# Tuning a nanobody against an ABM domain protein

The target is an ABM domain-containing protein from Actinomycetota, possibly one domain of a longer chain. Its binding site combines helices, strands and a loop, and the binder is a 125-residue nanobody.

Target sequence: MLIVTARVRLQTGKSQEFLEAVRVMKPQVMNDPGAIEYSLHRSADEPDMFLFYERYETNEAFDYHLSTAHFKVLAGQIDPLMAVPGEIGMWVEELL

Starting nanobody: DVQLVESGGGLVQPGGSLRLSCAASGRFFHLSTMGWFRQAPGKAREFVVAINGLGNTNDAVSLEGRFTISRDNAKNTVYLQINSLRPEDTAVYYCASRLGLWGIRFVPPKYFDYWGQGTLVTVSS

Predicted starting complex, target first:
């Protein structure tokens, strides 16, 4: 089980355009083989800062998601909205 | 625990061309933003060019398009093609890496988590 976090800091005033792009793409992600969870969160403290929280069965399922047309459309839509390059974290669940 | 190893540096004549390579370890190379920086003796480290995990690039305007980045995900390698070399291009060239798929507009040195040891390019005067 793979957890992916993606942090996105937008240029001022770009949040509505960003949110609309994600809204269109998110339902399509849920049809990607091995995609389990895909949620977007806004920072409680910083306007224009967002976090994707994603779960995939395998690393290969995440790679498949990145190869899809809907991901490539989203990536092209949000790239010019970003203030700095995005940050990605890769995590594996600890058994407690 | 990414390791970066630059190669391909050496002595070249003005007007010549050179291709530098940066071999990366790690299983997530295709998800990484890769950058090239350079540092001439007595000067600050300077941005040259970067490529993100989607293949989008950004290069320093002052270098007049003479520096082109590319990547080969099958070989976990990023390349720097340097054309029309000038004596002022003499520097140590560094490869840098961080996980990142998108955003290429501003790629400062502090963005990168991993750095290579550098490879020296000398352009004869």
């Amino acid at each position: 089980m793979l957890i992916v976090t993606a942090r996105v800091r937008l240029q001022t005033g770009k949040s509505q355009e960003f949110l609309e792009a994600v809204r269109v793409m998110k339902p399509q992600v849920m049809n990607d083989p091995g995609a389990i969870e895909y949620s977007l969160h806004r920072s409680a403290d910083e306007p224009d800062m967002f976090l994707f929280y994603e779960r995939y069965e395998t690393n290969e399922a995440f790679d498949y998601h990145l190869s899809t047309a809907h991901f490539k459309v989203l990536a092209g839509q949000i790239d010019p909205l970003m203030a700095v390059p995005g940050e990605i974290g890769m995590w594996v669940e600890e058994l407690l | 625990d990414v390791q970066l190893v630059e190669s391909g540096g050496g002595l070249v004549q003005p007007g010549g061309s050179l291709r530098l390579s940066c071999a990366a370890s790690g299983r997530f190379f295709h998800l990484s933003t890769m950058g090239w920086f350079r540092q001439a003796p007595g000067k600050a480290r300077e941005f040259v060019v970067a490529i993100n995990g989607l293949g989008n690039t950004n290069d320093a305007v002052s270098l007049e398009g003479r520096f082109t980045i590319s990547r080969d995900n099958a070989k976990n390698t990023v390349y720097l093609q340097i054309n029309s070399l000038r004596p002022e291009d003499t520097a140590v060239y560094y490869c840098a890496s961080r996980l990142g798929l998108w955003g290429i507009r501003f790629v400062p040195p502090k963005y990168f988590d991993y750095w290579g040891q550098g490879t020296l390019v000398t352009v004869s005067s």

All structures and binding effects here come from computation, not experiment. Numbering runs sequentially along each chain, not by an antibody scheme. Residues belong to the nanobody unless labelled as the target's, and each trial modifies the running best.

## 1. F106I

F106, in CDR3, brushes target A83, V84 and P85. Does F106I make a better or a worse binder?

Prediction: Neither; it stays comparable and is not kept. I106 grazes target A83 and P85, while R98 gains a hydrogen bond to the target's G86 backbone. Either hydrophobic side chain seems adequate for this light contact.

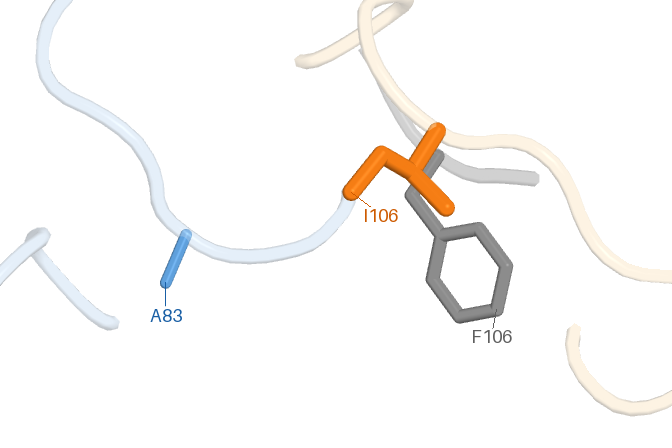
F106I beside target A83, with the old side chain gray, the new one orange and target residues blue. The close-ups each come from a single predicted structure, whose polar contacts are dashed; the text counts only contacts that most of the models share.

## 2. L101R

L101, in CDR3, rests against target L66 and I88. Would L101R compromise the binder's hold?

Prediction: Unlikely; the hold probably stays the same, and leucine remains. R101 only skims target P85, G86 and E87, and R98 loses its salt bridge to target E87. Gains elsewhere, including a backbone hydrogen bond between G100 and target I88, may offset the losses.

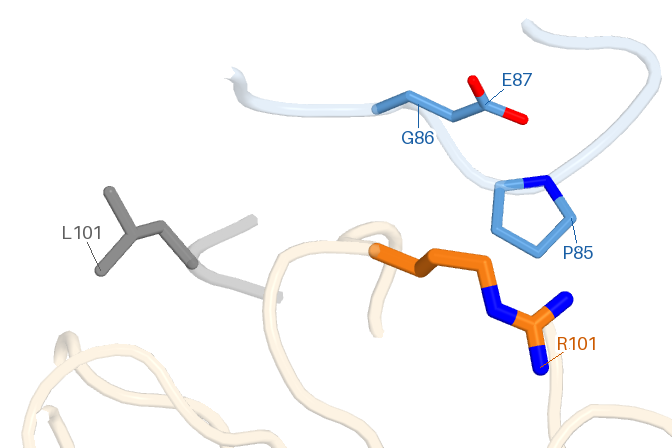
L101R near target P85, G86 and E87, with the old binder laid onto the new pose.

## 3. G103R

The backbone of G103, in CDR3, hydrogen-bonds to target D79. Does G103R strengthen or weaken the complex?

Prediction: It weakens it greatly, and no reliable pose emerges. Arginine could in principle pair with aspartate, but this spot may need glycine's small size or backbone freedom.

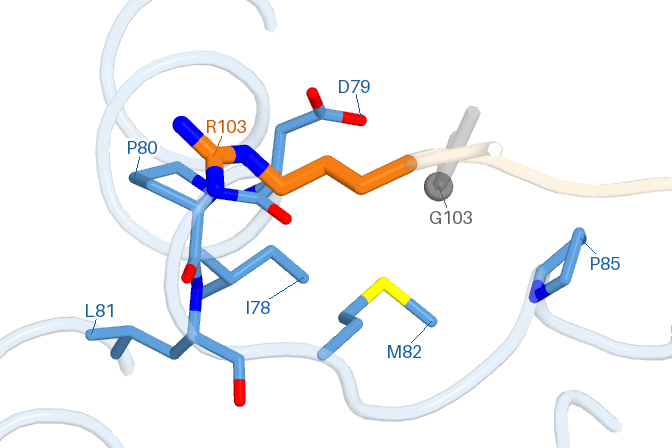
G103R laid onto the earlier design's pose, near target I78, D79, M82 and P85.

## 4. G103Y

Tyrosine now replaces the same glycine beside target D79. Is the G103Y variant a stronger binder?

Prediction: No, it is weaker, and its placement is uncertain. An uncharged replacement also loses, suggesting a problem of bulk or backbone shape.

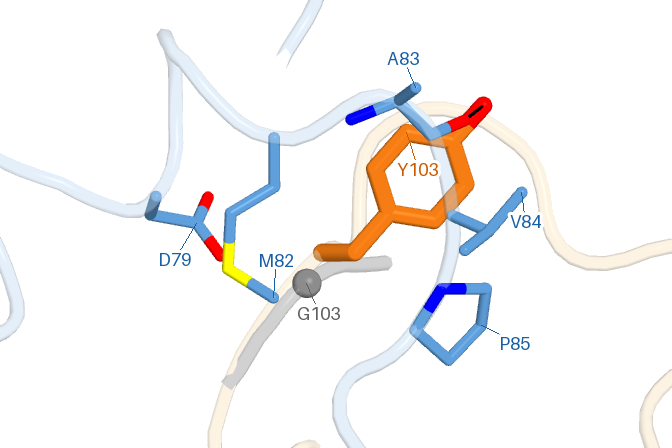
G103Y with target D79 and M82 through P85.

## 5. W102K

W102, in CDR3, nestles among target V8, F71, I78 and M82, and shares a backbone hydrogen bond with target G86. Suppose W102K were present: would the binder be poorer?

Prediction: Yes, far poorer, with no dependable pose. Putting a charge into this hydrophobic pocket is probably costly.

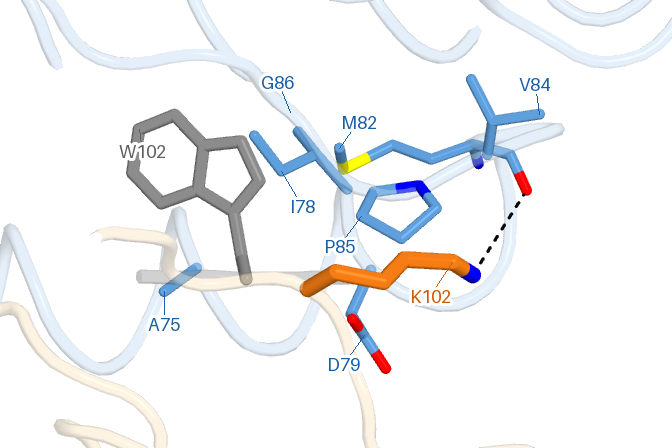
W102K among target A75, I78, D79, M82 and G86.

## 6. R105S

R105, in CDR3, makes glancing contact with target Q11 and M82. Is the binder better or worse with R105S?

Prediction: Better, and this becomes the running best. S105 has no steady target contact, but R98, L101 and W102 gain packing against target P85, F71 and A75, respectively. R98 gives up target E87, and L54 in CDR2 leaves target A75. Removing a long side chain may let CDR3 settle more favorably.

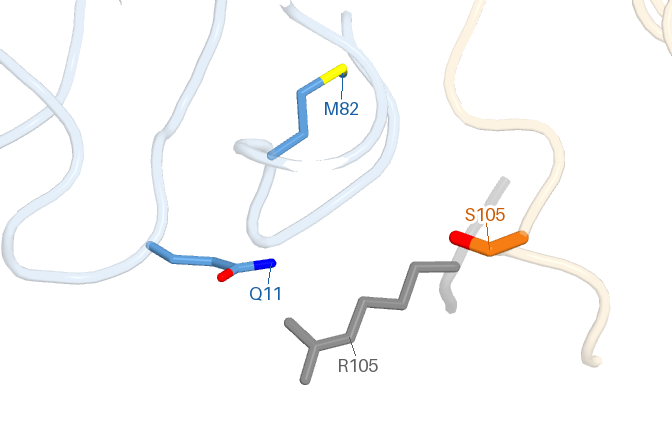
R105S beside target Q11 and M82.

## 7. R98F

R98, early in CDR3, now leans on target P85. Would R98F loosen the binder's hold?

Prediction: Yes, probably severely. Without a trustworthy pose, contacts cannot explain why, though a rigid ring may be a poor substitute for arginine's flexible, polar reach.

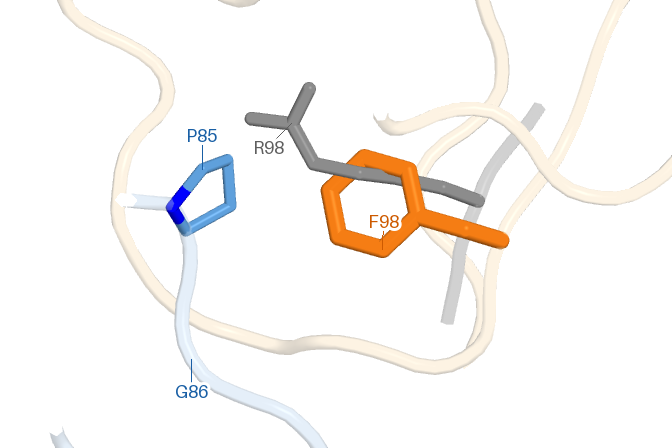
R98F next to target P85 and G86.

## 8. L31Y

L31, in CDR1, sits against target F62 and M90. Does L31Y strengthen or weaken the complex?

Prediction: It does neither, so leucine stays. Y31 keeps both contacts, reaches target D63 and L66, and hydrogen-bonds to that aspartate. The new bond may only repay the cost of taking polar groups out of water.

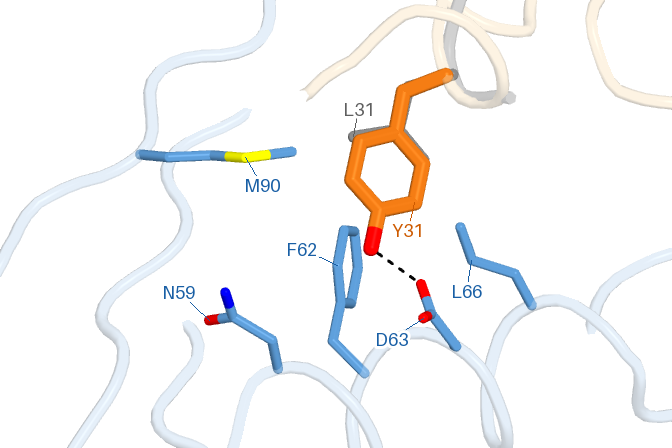
L31Y among target N59, F62, D63, L66 and M90.

## 9. G103Y

With S105 in place, G103 still bonds through its backbone to target D79. Is G103Y a stronger binder in this setting?

Prediction: No, it is much weaker, again without a convincing pose. Shortening nearby residue 105 apparently does not relax the preference for glycine.

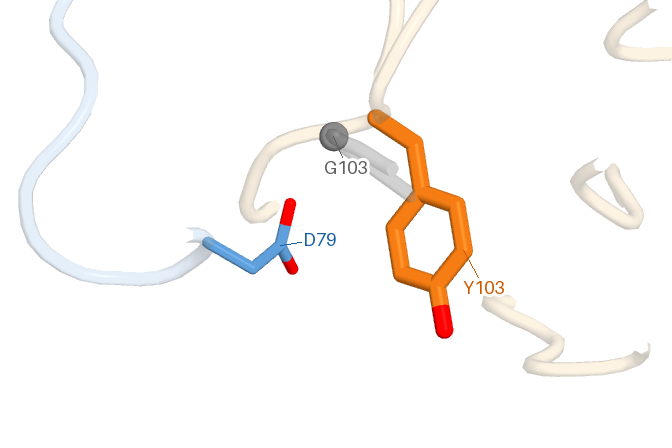
G103Y beside target D79.

## 10. G100I

G100, in CDR3, just grazes target I88. Suppose G100I were present: would binding suffer?

Prediction: Yes, badly, and the binder cannot be placed reliably. Despite its faint contact, glycine may permit a loop shape or close approach that branched isoleucine prevents.

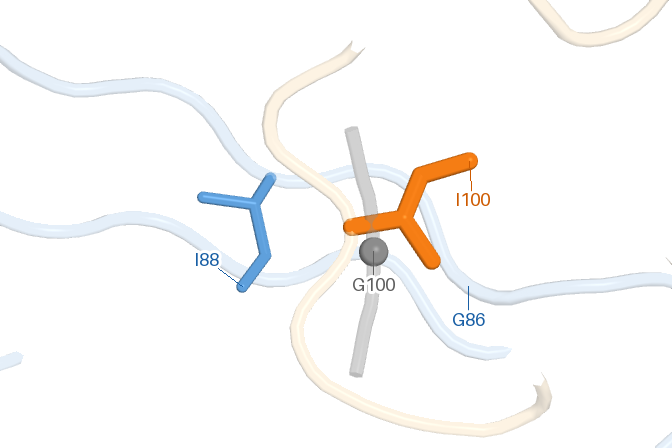
G100I near target G86 and I88.

## 11. L31V, L101F and I104V

L31 touches target F62 and M90, L101 meets target L66, F71 and I88, and the backbone of CDR3's I104 hydrogen-bonds to target D79. Do L31V, L101F and I104V together make a better or a worse binder?

Prediction: A worse binder. V31 and F101 keep the same partners, while V104 loses the hydrogen bond and merely brushes target D79. That loss may matter, but no mutation can be singled out.

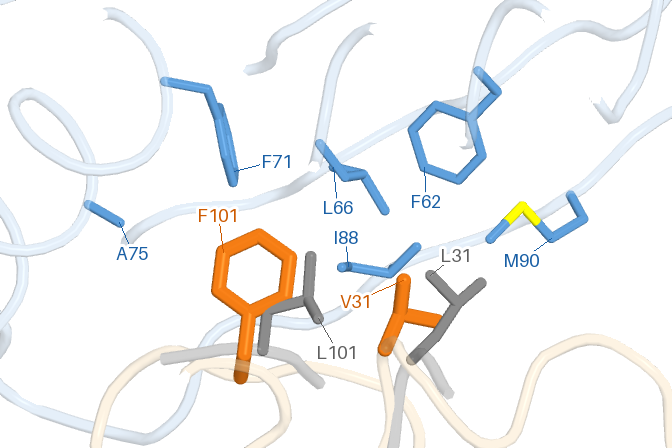
L101F and L31V with target F62, L66, F71, I88 and M90.

## 12. W102L

In the running best, W102 lies against target F71, A75, I78 and M82. Would W102L compromise the hold?

Prediction: Unlikely; the hold probably tightens, and W102L joins R105S in the running best. L102 retains only target A75 and M82, so the contacts alone do not explain the gain. Unlike lysine, leucine keeps the position hydrophobic, and it may fit with less strain than tryptophan.

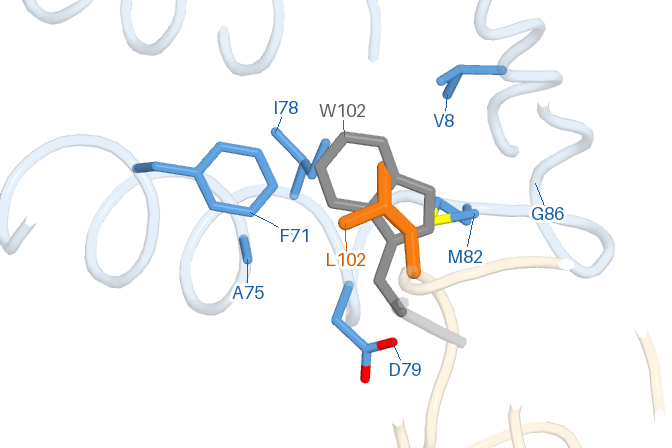
W102L among target V8, F71, A75, I78 and M82.

## 13. G100L, G103Y and F106V

G100 skims target I88, G103 bonds to target D79, and F106 now lies along the target loop from M82 to P85. Do G100L, G103Y and F106V strengthen or weaken the complex?

Prediction: They weaken it sharply, leaving no credible pose. Replacing either glycine alone was already unfavorable, so both are plausible causes; valine's share is unknown.

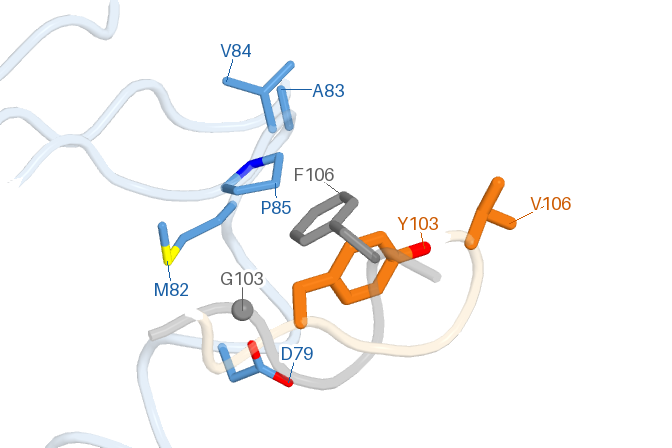
G103Y and F106V near target D79 and M82 through P85.

## 14. F106H

F106 covers target M82, A83, V84 and P85. Is the F106H variant a stronger binder?

Prediction: No, it is weaker. H106 only brushes those residues and target Q11. Elsewhere, R98 trades target P85 for a salt bridge with target E87, L101 regains target I88, and L102 bonds to the target's G86 backbone. In this setting, the smaller, more polar ring seems to lose more than those changes recover.

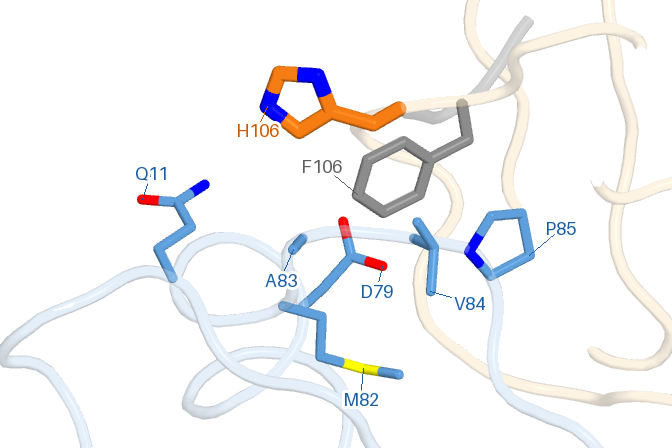
F106H with target Q11, D79 and M82 through P85.

## 15. F28I, L102Y and Y111F

F28 in CDR1 contacts target M90, L102 meets target A75 and M82, and Y111 in CDR3 rests on target P85. Suppose F28I, L102Y and Y111F were present: would the binder be poorer?

Prediction: Yes, much poorer. I28 scarcely reaches target M90, Y102 adds target F71 and I78, and F111 keeps target P85. Lost packing at 28 or a buried hydroxyl at 102 could contribute, but the effects cannot be separated.

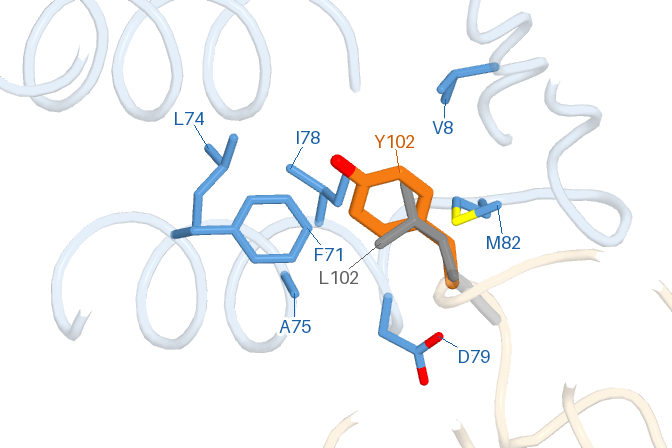
L102Y among target V8, F71, A75, I78 and M82.

## 16. L31F, L102T and F106M

L31 adjoins target F62 and M90, L102 touches target A75 and M82, and F106 lines the target loop. Do L31F, L102T and F106M leave the binder better or worse?

Prediction: Far worse, with no clear bound arrangement. Three hydrophobic contacts change at once, and small, polar threonine in the pocket is only one suspect.

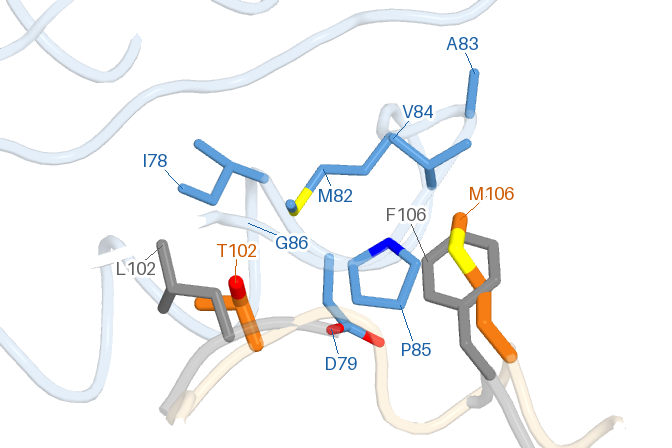
F106M and L102T near target I78, D79 and M82 through G86.

## 17. L99F

L99, in CDR3, presses against target I88. Would L99F compromise the hold?

Prediction: Unlikely; it probably stays the same, and the running best is unchanged. F99 spans target I88 and M90, so this nonpolar strand surface appears to accept a ring without clearly rewarding it.

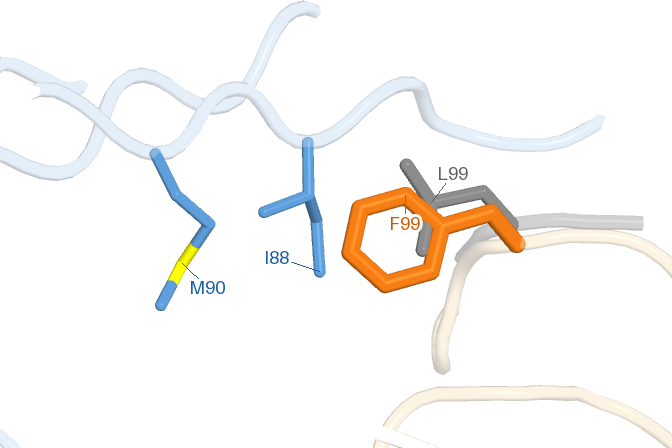
L99F beside target I88 and M90.

## 18. F106P

F106 still lies across target M82 through P85. Does F106P strengthen or weaken the complex?

Prediction: It weakens it drastically, and the pose is unresolved. Proline removes the aromatic ring and restricts the backbone, which may distort CDR3.

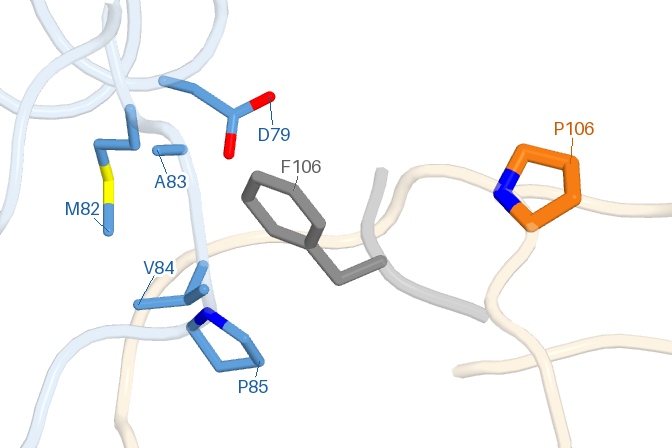
F106P laid onto the earlier design's pose, near target D79 and M82 through P85.

## 19. L99F, L101I and F106H

L99 touches target I88, L101 meets target L66, and F106 covers target M82 through P85. Is the variant with L99F, L101I and F106H a stronger binder?

Prediction: Yes, stronger, and all three are kept. F99 adds target M90, I101 retains target L66, and H106 packs along the target loop while hydrogen-bonding to its M82 backbone. L102 gains target I78 and a backbone bond with target G86. The backbone of S105 now bonds to target D79, while that of G103 lets go.

Alone, L99F was predicted to be neutral and F106H harmful, so the mutations may cooperate in reseating CDR3. L101I is never tried alone, leaving its contribution unknown.

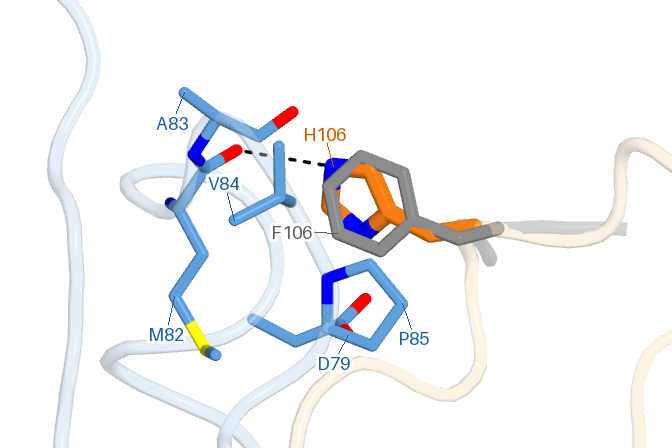
F106H beside target D79 and M82 through P85.

## The overall best design

The overall best carries L99F, L101I, W102L, R105S and F106H, all in CDR3. It is predicted to bind far better than the start, with a confidently modelled interface.

Final sequence: DVQLVESGGGLVQPGGSLRLSCAASGRFFHLSTMGWFRQAPGKAREFVVAINGLGNTNDAVSLEGRFTISRDNAKNTVYLQINSLRPEDTAVYYCASRFGILGISHVPPKYFDYWGQGTLVTVSS

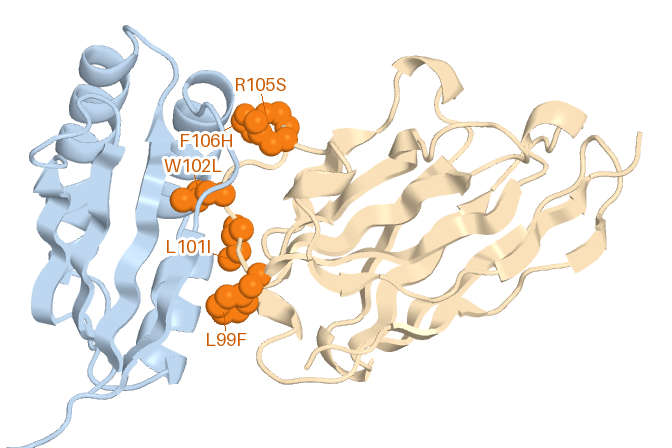
The final complex, with the target pale blue, the binder pale orange and side chains that differ from the start as orange spheres.

## What this target wants from a binder

The predictions favor a hydrophobic center. Leucine is the best residue tried at 102, facing target A75, I78 and M82. Nonpolar side chains at 99 and 101 cover target I88, M90 and L66, while F28, L31 and L54 extend the patch across target M90, F62, L66 and F71.

Around that center, the favored design hydrogen-bonds to target D63 through H30, to target D79 through I104 and S105, and to the target's G86 backbone through L102. R98 and Y111 rest on target P85. Small serine is preferred to arginine at 105, and position 106 suits a ring lying along the target loop, with histidine favored only alongside F99 and I101.

The predictions argue against bulky replacements for G100 and G103, lysine at 102, phenylalanine at 98 and proline at 106. Extra contacts alone do not reliably help, and mutations within CDR3 are best judged in combination as well as singly.